Substitutions in an antibody Fv against bacterial GroES

The surface this Fv covered on the bacterial co-chaperonin GroES was a patch of strands and loops, combining charged side chains, a few aliphatic ones and a tyrosine. Every structure and outcome here was a computational prediction, and none was checked by experiment.

Target sequence: MSVRPLHNKILVERDEAEGRTESGIYLPESSKDRPKTGTIKAVGDGSLNTETGERIPLTVKAGDRVIFSSYAGTEIKLDGEELLIMSEDDILAIID

Starting Fv: VH: EVQLVESGGGLVQPGGSLKLSCAASGFTFSNYDINWVRQAPGKGLEWVARIEQKLTLYDTYYADSVKDRFTISRDDSKNTAYLQMNNLKTEDTAVYYCARDDYETDTAFAYWGQGTLVTVSS VL: QTVVTQEPSLTVSPGGTVTLTCGSSTGAGIGGYRANWVQQKPGQAPRGLIGSTFRRSSGTPARFSGSLLGGKAALTLSGVQPEDEAEYYCLLVSPSSAVFGGGTKLTVL

In silico complex, binder last:
Amino acid sequence: MSVRPLHNKILVERDEAEGRTESGIYLPESSKDRPKTGTIKAVGDGSLNTETGERIPLTVKAGDRVIFSSYAGTEIKLDGEELLIMSEDDILAIID
Amino acid sequence: EVQLVESGGGLVQPGGSLKLSCAASGFTFSNYDINWVRQAPGKGLEWVARIEQKLTLYDTYYADSVKDRFTISRDDSKNTAYLQMNNLKTEDTAVYYCARDDYETDTAFAYWGQGTLVTVSS
Amino acid sequence: QTVVTQEPSLTVSPGGTVTLTCGSSTGAGIGGYRANWVQQKPGQAPRGLIGSTFRRSSGTPARFSGSLLGGKAALTLSGVQPEDEAEYYCLLVSPSSAVFGGGTKLTVL
């Protein structure tokens, strides 16, 4: 099953606690002290401006790694994977 | 081991001020939001304030009941959060807890201190 | 202005199963909020049990599970132990606020 966000909504996968490097080995429990970050999996087509009829495109895109507001979004489960649907307004920054 | 220790509670007259501290250990303090929650004697829990972590630029939020009287702050170099309480009222009488999330499980307010009692009485 | 509603009290026999519920002010369920559950035993500080509606916090026994039931958040205890006698608070969080329910006192008899 897949989910495609509407309007200015985005689908975000929260980052796991850092458990691996590119070599696949990392320690310890303190690496789980990470801030609220994640990767955008999908984005909506943009908010509709009801006065003009135009779509306002999102600034973020799929693949962007982002910092988001605490407690933002609605949690959903897809095939045992937990994801967040949130508004673009909940995104505080893109991590380059 | 995650630890949070509140201090600074005591007896104060209405209209007075008090500053609470929440000393943290066992985790990277600057990576976590800190919340204050209070419990009046014999009553339930009430959220008071939150200060966000360094990455989200220390934004602050307050319950309506304390807005403009209480100020939350933090000093990451001391691993300590603070709650400055001004113009105290008798209804502010409570045990004050600080609390921290568990990001691994996305659990809000997973870890709590033991609390410090504030009594506002004539 | 959200009010969180919980059963005031519930009773369960040791080994039994009980479900606590958590709804918003209109009874329409939790309205897209993420629900969290906090346990407070008599004379002790609270501790977190369940986050993001479904996830057990670190150290939460497997007999505790979080779910949605008819749009309300639900906390189910299966195989209840005497030490589970406590008050259980539902907590709804948003970016700018947090709201606790009034708490459910669970008695194990």
């Amino acid at each position: 099953m897949s989910v495609r966000p509407l309007h200015n909504k985005i689908l975000v996968e929260r980052d796991e606690a850092e458990g691996r490097t590119e070599s696949g080995i990392y320690l310890p429990e303190s690496s789980k002290d990470r801030p609220k970050t994640g990767t955008i999996k999908a984005v909506g087509d943009g908010s509709l401006n009801t006065e003009t009829g135009e779509r306002i495109p999102l600034t973020v895109k799929a693949g962007d790694r982002v910092i988001f507001s605490s407690y933002a979004g609605t949690e959903i489960k897809l095939d045992g994977e937990e994801l967040l649907i949130m508004s673009e307004d909940d995104i505080l920054a893109i991590i380059d | 081991e995650v630890q949070l220790v509140e201090s600074g509670g005591g007896l104060v007259q209405p209209g007075g001020s008090l500053k609470l501290s929440c000393a943290a250990s066992g985790f990277t303090f600057s990576n976590y939001d800190i919340n204050w929650v209070r419990q009046a004697p014999g009553k339930g829990l009430e959220w008071v304030a939150r200060i966000e972590q360094k990455l989200t630029l220390y934004d602050t939020y307050y319950a309506d009941s304390v807005k403009d009287r209480f100020t939350i702050s933090r000093d990451d170099s001391k691993n300590t959060a603070y709650l400055q309480m001004n113009n105290l009222k008798t209804e502010d009488t409570a045990v004050y807890y600080c609390a921290r999330d568990d990001y691994e499980t996305d659990t809000a307010f997973a870890y709590w201190g033991q609390g410090t009692l504030v009594t506002v009485s004539s | 202005q959200t009010v969180v509603t919980q059963e005031p009290s519930l009773t369960v026999s040791p080994g039994g199963t009980v479900t606590l519920t958590c709804g918003s002010s209109t009874g329409a369920g939790i309205g897209g909020y993420r629900a969290n559950w906090v346990q407070q035993k008599p004379g002790q500080a609270p501790r977190g049990l369940i986050g993001s509606t479904f996830r057990r916090s670190s150290g939460t026994p497997a007999r505790f599970s979080g779910s949605l039931l008819g749009g309300k958040a639900a906390l189910t205890l299966s195989g209840v132990q005497p030490e589970d006698e406590a008050e259980y608070y539902c907590l709804l969080v948003s970016p700018s606020s947090a709201v606790f329910g009034g708490g459910t006192k669970l008695t194990v008899l």

Binder residues are labelled heavy or light and numbered sequentially along each chain. The starting Fv served as the initial running best.

The mutant bearing heavy T56N underperformed the running best in the predictions. Heavy Thr56, in CDR-H2, had rested against target Leu92, whereas the mutant could not be placed reliably. Asparagine lacks threonine's methyl group, so it probably made a poorer partner for leucine.

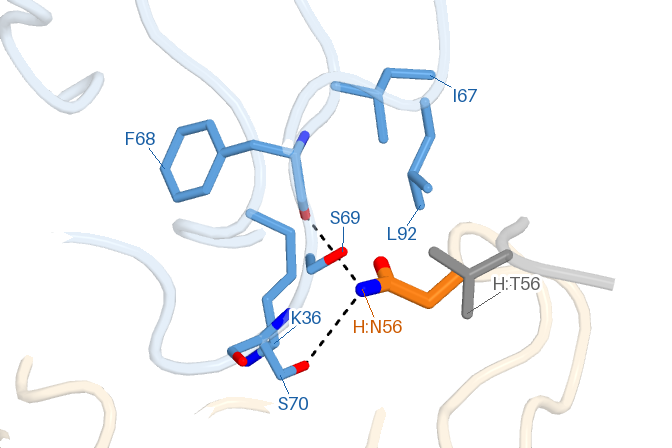
Heavy T56N, with the old side chain in gray, the new one in orange and target residues including Lys36, Ile67 and Leu92 in blue. Here and below, any dashes link polar atoms that lie close in one sampled model; the text follows the consensus of the predictions, so the two can differ.

Introducing heavy N31R, heavy E104Q and light P95S gave a decline in predicted binding. Heavy Asn31 in CDR-H1 had touched target Asp33, heavy Glu104 in CDR-H3 had met target Lys32, and light Pro95 in CDR-L3 had lain against target Tyr71 and Ala72. With three loops altered and no dependable structure, no single substitution could be blamed.

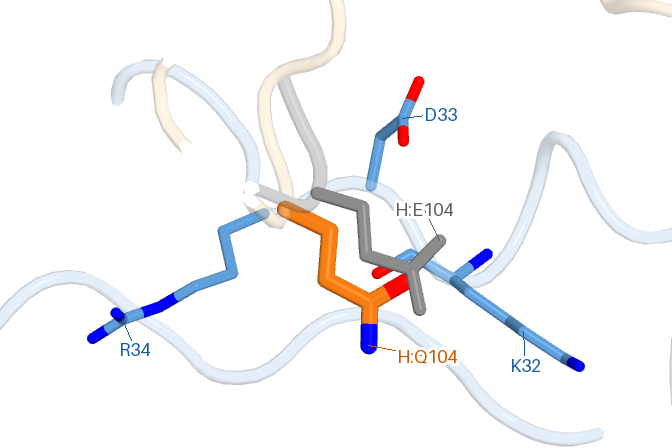
Heavy E104Q with target Lys32, Asp33 and Arg34.

When heavy Y103D went in, we saw looser modelled binding. Heavy Tyr103 in CDR-H3 had leaned on target Arg34 and Lys36. Aspartate might seem a natural partner for both, but no trustworthy pose emerged. The ring's broad surface may have mattered more than a complementary charge.

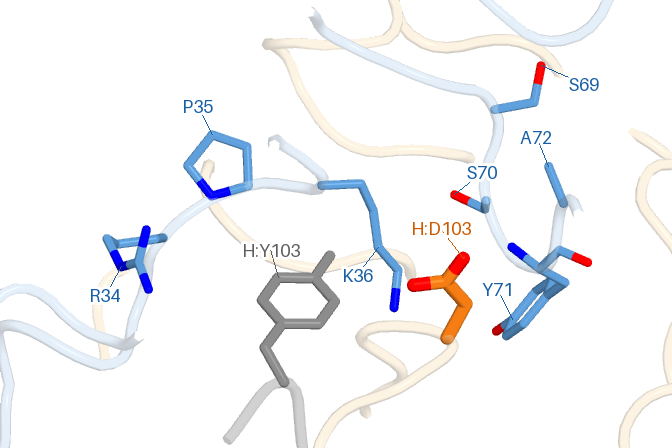
An overlay of heavy Y103D with target Arg34, Pro35 and Lys36.

The mutant carrying heavy E104Y and light R34L was predicted to fall short of the running best. Light Arg34 in CDR-L1 had contacted target Tyr71 and hydrogen-bonded to the backbone of target Ala72. A leucine side chain cannot make that bond, but the heavy Glu104 contact with target Lys32 was also at stake, and the uncertain model left the cause open.

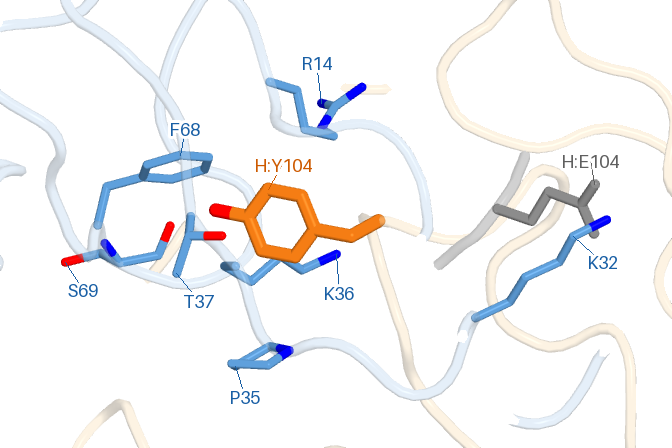
An overlay of heavy E104Y with target Lys32, Pro35 and Lys36.

Introducing heavy E52F brought an improvement in predicted binding. Heavy Glu52 in CDR-H2 had only grazed target Ser70, while the phenylalanine packed against target Tyr71. Heavy Asn35 gained a hydrogen bond to that tyrosine, although heavy Leu55 lost touch with target Ile67. Trading an underused carboxylate, costly to strip of water, for an aromatic contact likely explained the gain. This became the running best.

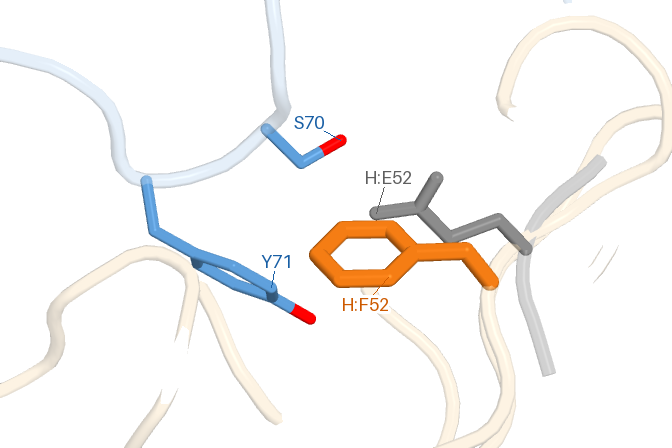
Heavy E52F with target Ser70 and Tyr71.

With heavy L57F and heavy E104A added, we saw looser computed binding. Heavy Leu57 in CDR-H2 had made no consistent contact, while heavy Glu104 had lain against target Lys32. Alanine would offer that lysine less surface, though the mutant's placement was too doubtful to confirm this.

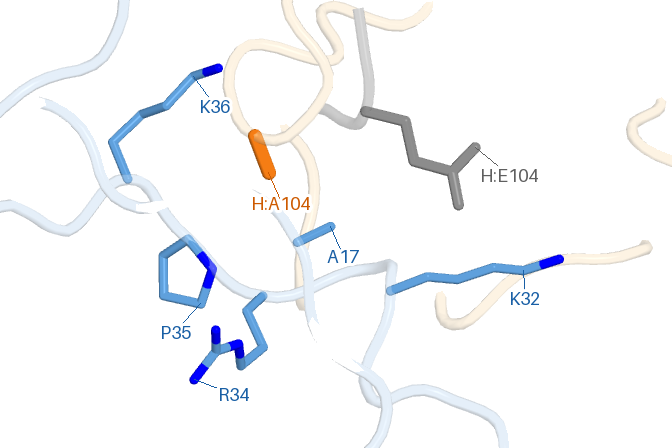
An overlay of heavy E104A with target Lys32, Arg34 and Lys36.

The binder bearing heavy T28Q and light P95H was predicted to underperform the running best. Heavy Thr28 in CDR-H1 had merely brushed target Asp33, but light Pro95 had nestled against target Ser69, Tyr71 and Ala72. Losing that compact ring was a plausible cause, though neither substitution was isolated and the pose was unresolved.

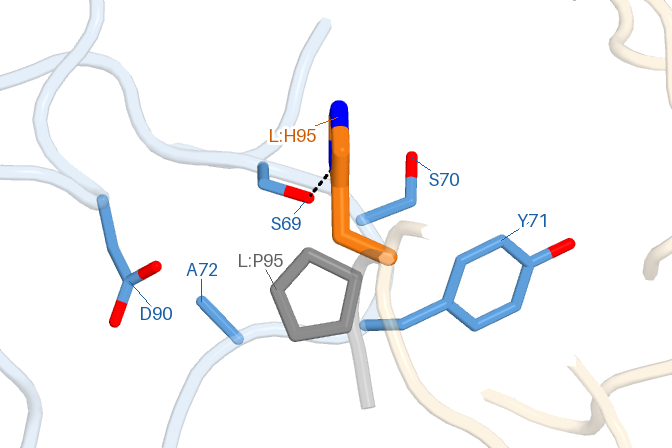
Light P95H with target Ser69, Tyr71 and Ala72.

Introducing heavy E104A alone produced a steep decline in predicted binding. No reliable pose remained, suggesting that the glutamate beside target Lys32 helped hold this particular arrangement together. Since the pairing with heavy L57F had suffered less, that phenylalanine appeared to cushion the loss.

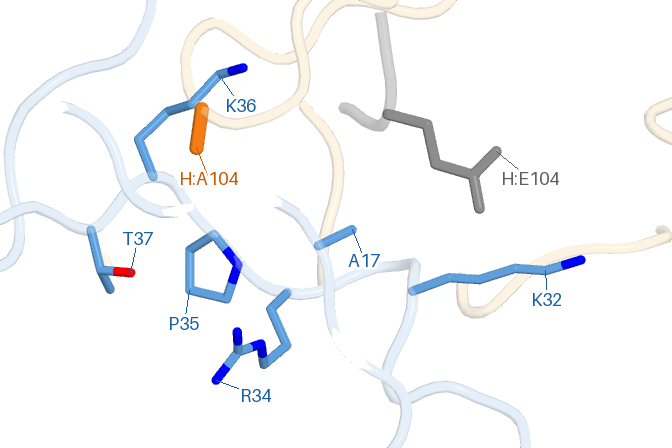
An overlay of heavy E104A with target Lys32, Arg34 and Pro35.

When heavy Y103G, heavy A108P and light R55N went in, we saw looser modelled binding. Heavy Tyr103 had covered target Asp33, Arg34 and Pro35, heavy Ala108 had touched target Tyr71, and light Arg55 in CDR-L2 had formed salt bridges with target Glu16 and Glu82. Glycine and proline could also have reshaped CDR-H3, but no credible structure was available to tell.

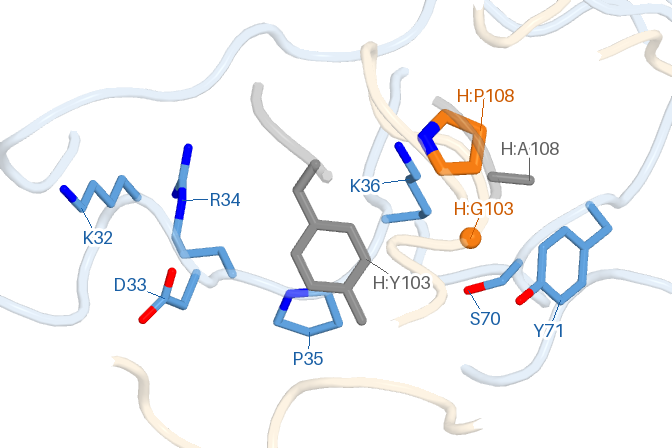
An overlay of heavy Y103G and A108P with target Asp33, Arg34, Pro35 and Tyr71.

The mutant bearing heavy T28N and heavy E104M trailed the running best by a wide predicted margin and had no settled pose. Heavy Thr28 had scarcely reached target Asp33. Methionine kept length but removed the charge beside target Lys32, which may have mattered in this arrangement, as the alanine result had suggested.

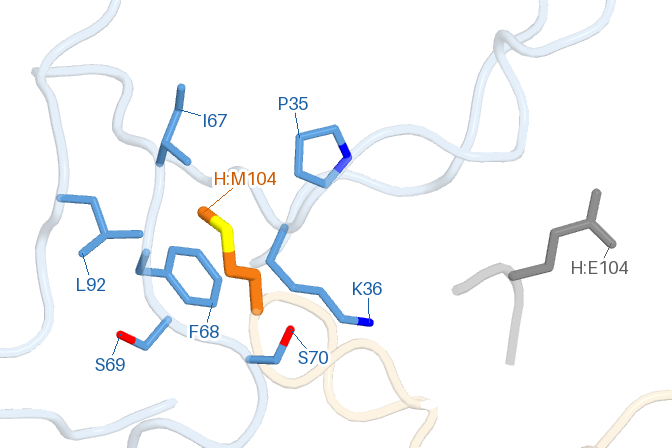
An overlay of heavy E104M with target Pro35, Lys36 and Ile67.

Introducing heavy N31D and heavy Q53D gave no real shift in predicted binding, so the running best stood. The pose moved, however. Heavy Gln53 in CDR-H2 had skimmed target Pro35, and both its replacement and heavy Asp33 gained salt bridges to target Lys36. Meanwhile heavy positions 31 and 32 stopped packing against target Asp33, and heavy Phe52 slid from target Tyr71 to Ser70. Gains and losses apparently cancelled.

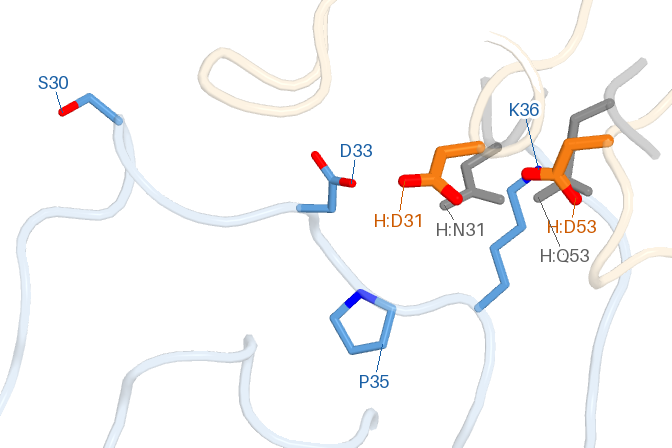
Heavy N31D and Q53D with target Asp33, Pro35 and Lys36.

With light S52W, R55Q and P95S in place, we saw much looser computed binding. Light Ser52 in CDR-L2 had hydrogen-bonded to target Arg14 and Glu75, where tryptophan may have been too bulky. The light Arg55 salt bridges and light Pro95 packing were also at risk, and the poorly defined complex could not separate these effects.

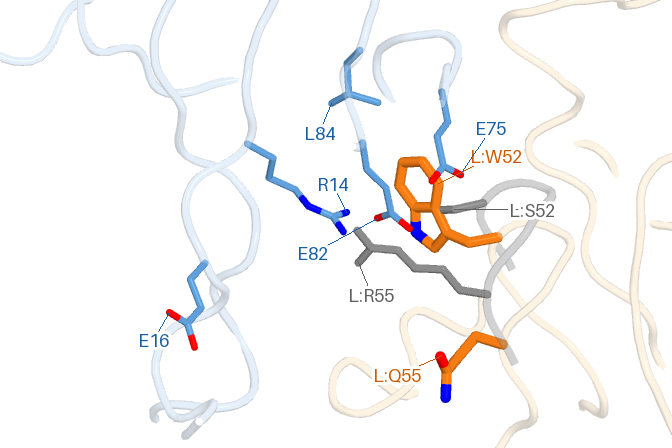
Light S52W and R55Q with target Arg14, Glu16, Glu75 and Glu82.

The binder bearing heavy N31D alone was predicted to underperform the running best. It could not be positioned with confidence, perhaps because the new carboxylate repelled target Asp33, which the asparagine had touched. Heavy Q53D had apparently offset this penalty in the earlier pair.

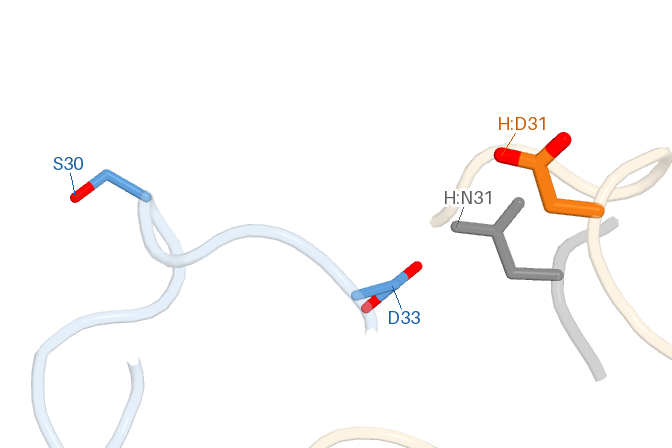
Heavy N31D with target Ser30 and Asp33.

Introducing light R34H led to a decline in modelled binding. Despite the nearby positive charge of target Arg14, light Arg34 had stretched along target Tyr71, Ala72 and Gly73 and formed a salt bridge with target Glu75. Histidine, shorter and mostly neutral, probably could not do the same, though its placement was uncertain.

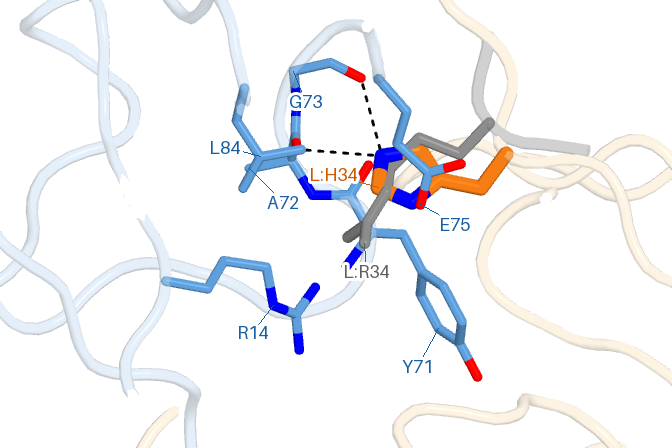
Light R34H with target Arg14, Tyr71, Gly73 and Glu75.

When heavy Q53D, L57F and E104A went in together, we saw much tighter predicted binding, and this became the running best. The pose shifted, with heavy Asp53 and heavy Asp33 both pairing with target Lys36. Heavy Phe57 reached target Ile67, Leu92 and Ala93, a hydrophobic patch that heavy Leu57 had not engaged. Heavy Ala104 exchanged the target Lys32 contact for a backbone hydrogen bond to target Asp33. The same mutant without heavy Q53D had lost ground, so the aspartate likely favored a pose where the ring fitted and the glutamate was dispensable.

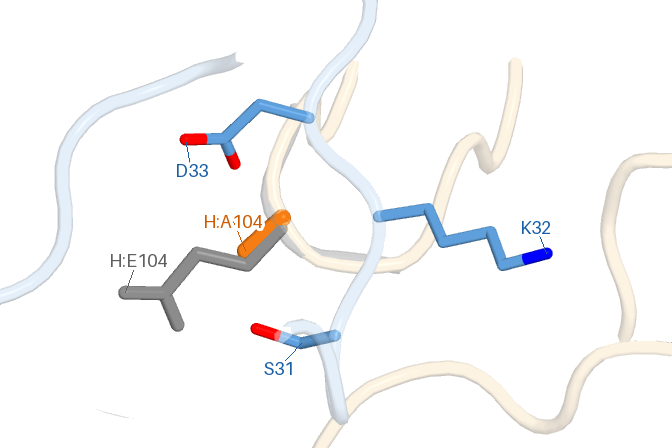
An overlay of heavy E104A with target Ser31, Lys32 and Asp33.

The mutant bearing heavy N31D and light R55N outperformed the running best in the predictions and replaced it. Heavy position 31 now stayed largely clear of the target as either residue, which may explain why aspartate was tolerated. Light Asn55 gave up the contact the arginine had made with target Lys32 in the shifted pose, and light Arg34 left target Tyr71. These contacts did not explain the gain.

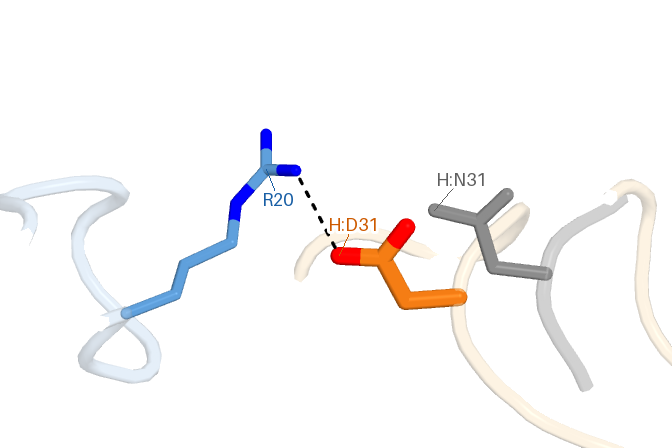
Heavy N31D with target Arg20.

That mutant was the overall best, carrying heavy N31D, E52F, Q53D, L57F and E104A plus light R55N. It was predicted to be far better than the start, with moderate confidence in its interface.

Final Fv: VH: EVQLVESGGGLVQPGGSLKLSCAASGFTFSDYDINWVRQAPGKGLEWVARIFDKLTFYDTYYADSVKDRFTISRDDSKNTAYLQMNNLKTEDTAVYYCARDDYATDTAFAYWGQGTLVTVSS VL: QTVVTQEPSLTVSPGGTVTLTCGSSTGAGIGGYRANWVQQKPGQAPRGLIGSTFNRSSGTPARFSGSLLGGKAALTLSGVQPEDEAEYYCLLVSPSSAVFGGGTKLTVL

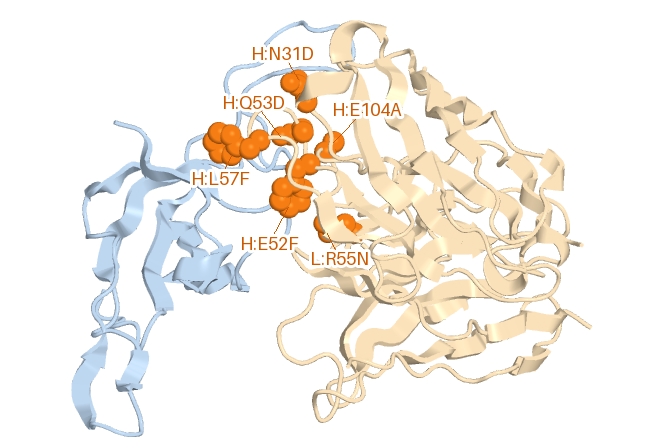
The whole final complex, with GroES in pale blue, the Fv in pale orange and side chains differing from the start as orange spheres.

The predictions favored short acids at heavy 33 and 53 to pair with target Lys36, and phenylalanines at heavy 52, over target Ser69 and Ser70, and heavy 57, over target Ile67, Leu92 and Ala93. Heavy Leu55 and Thr56 added nonpolar contact there. Heavy Arg50, heavy Asp101, light Val93 and light Pro95 surrounded target Tyr71, while heavy Asp106 paired with target Arg34. Where tried, the predictions disfavored asparagine at heavy 56 and replacing heavy Tyr103 or light Arg34, and every combination replacing light Pro95 lost ground. They also weighed against removing the acid at heavy 104 or adding one at heavy 31 unless heavy Asp53 was present.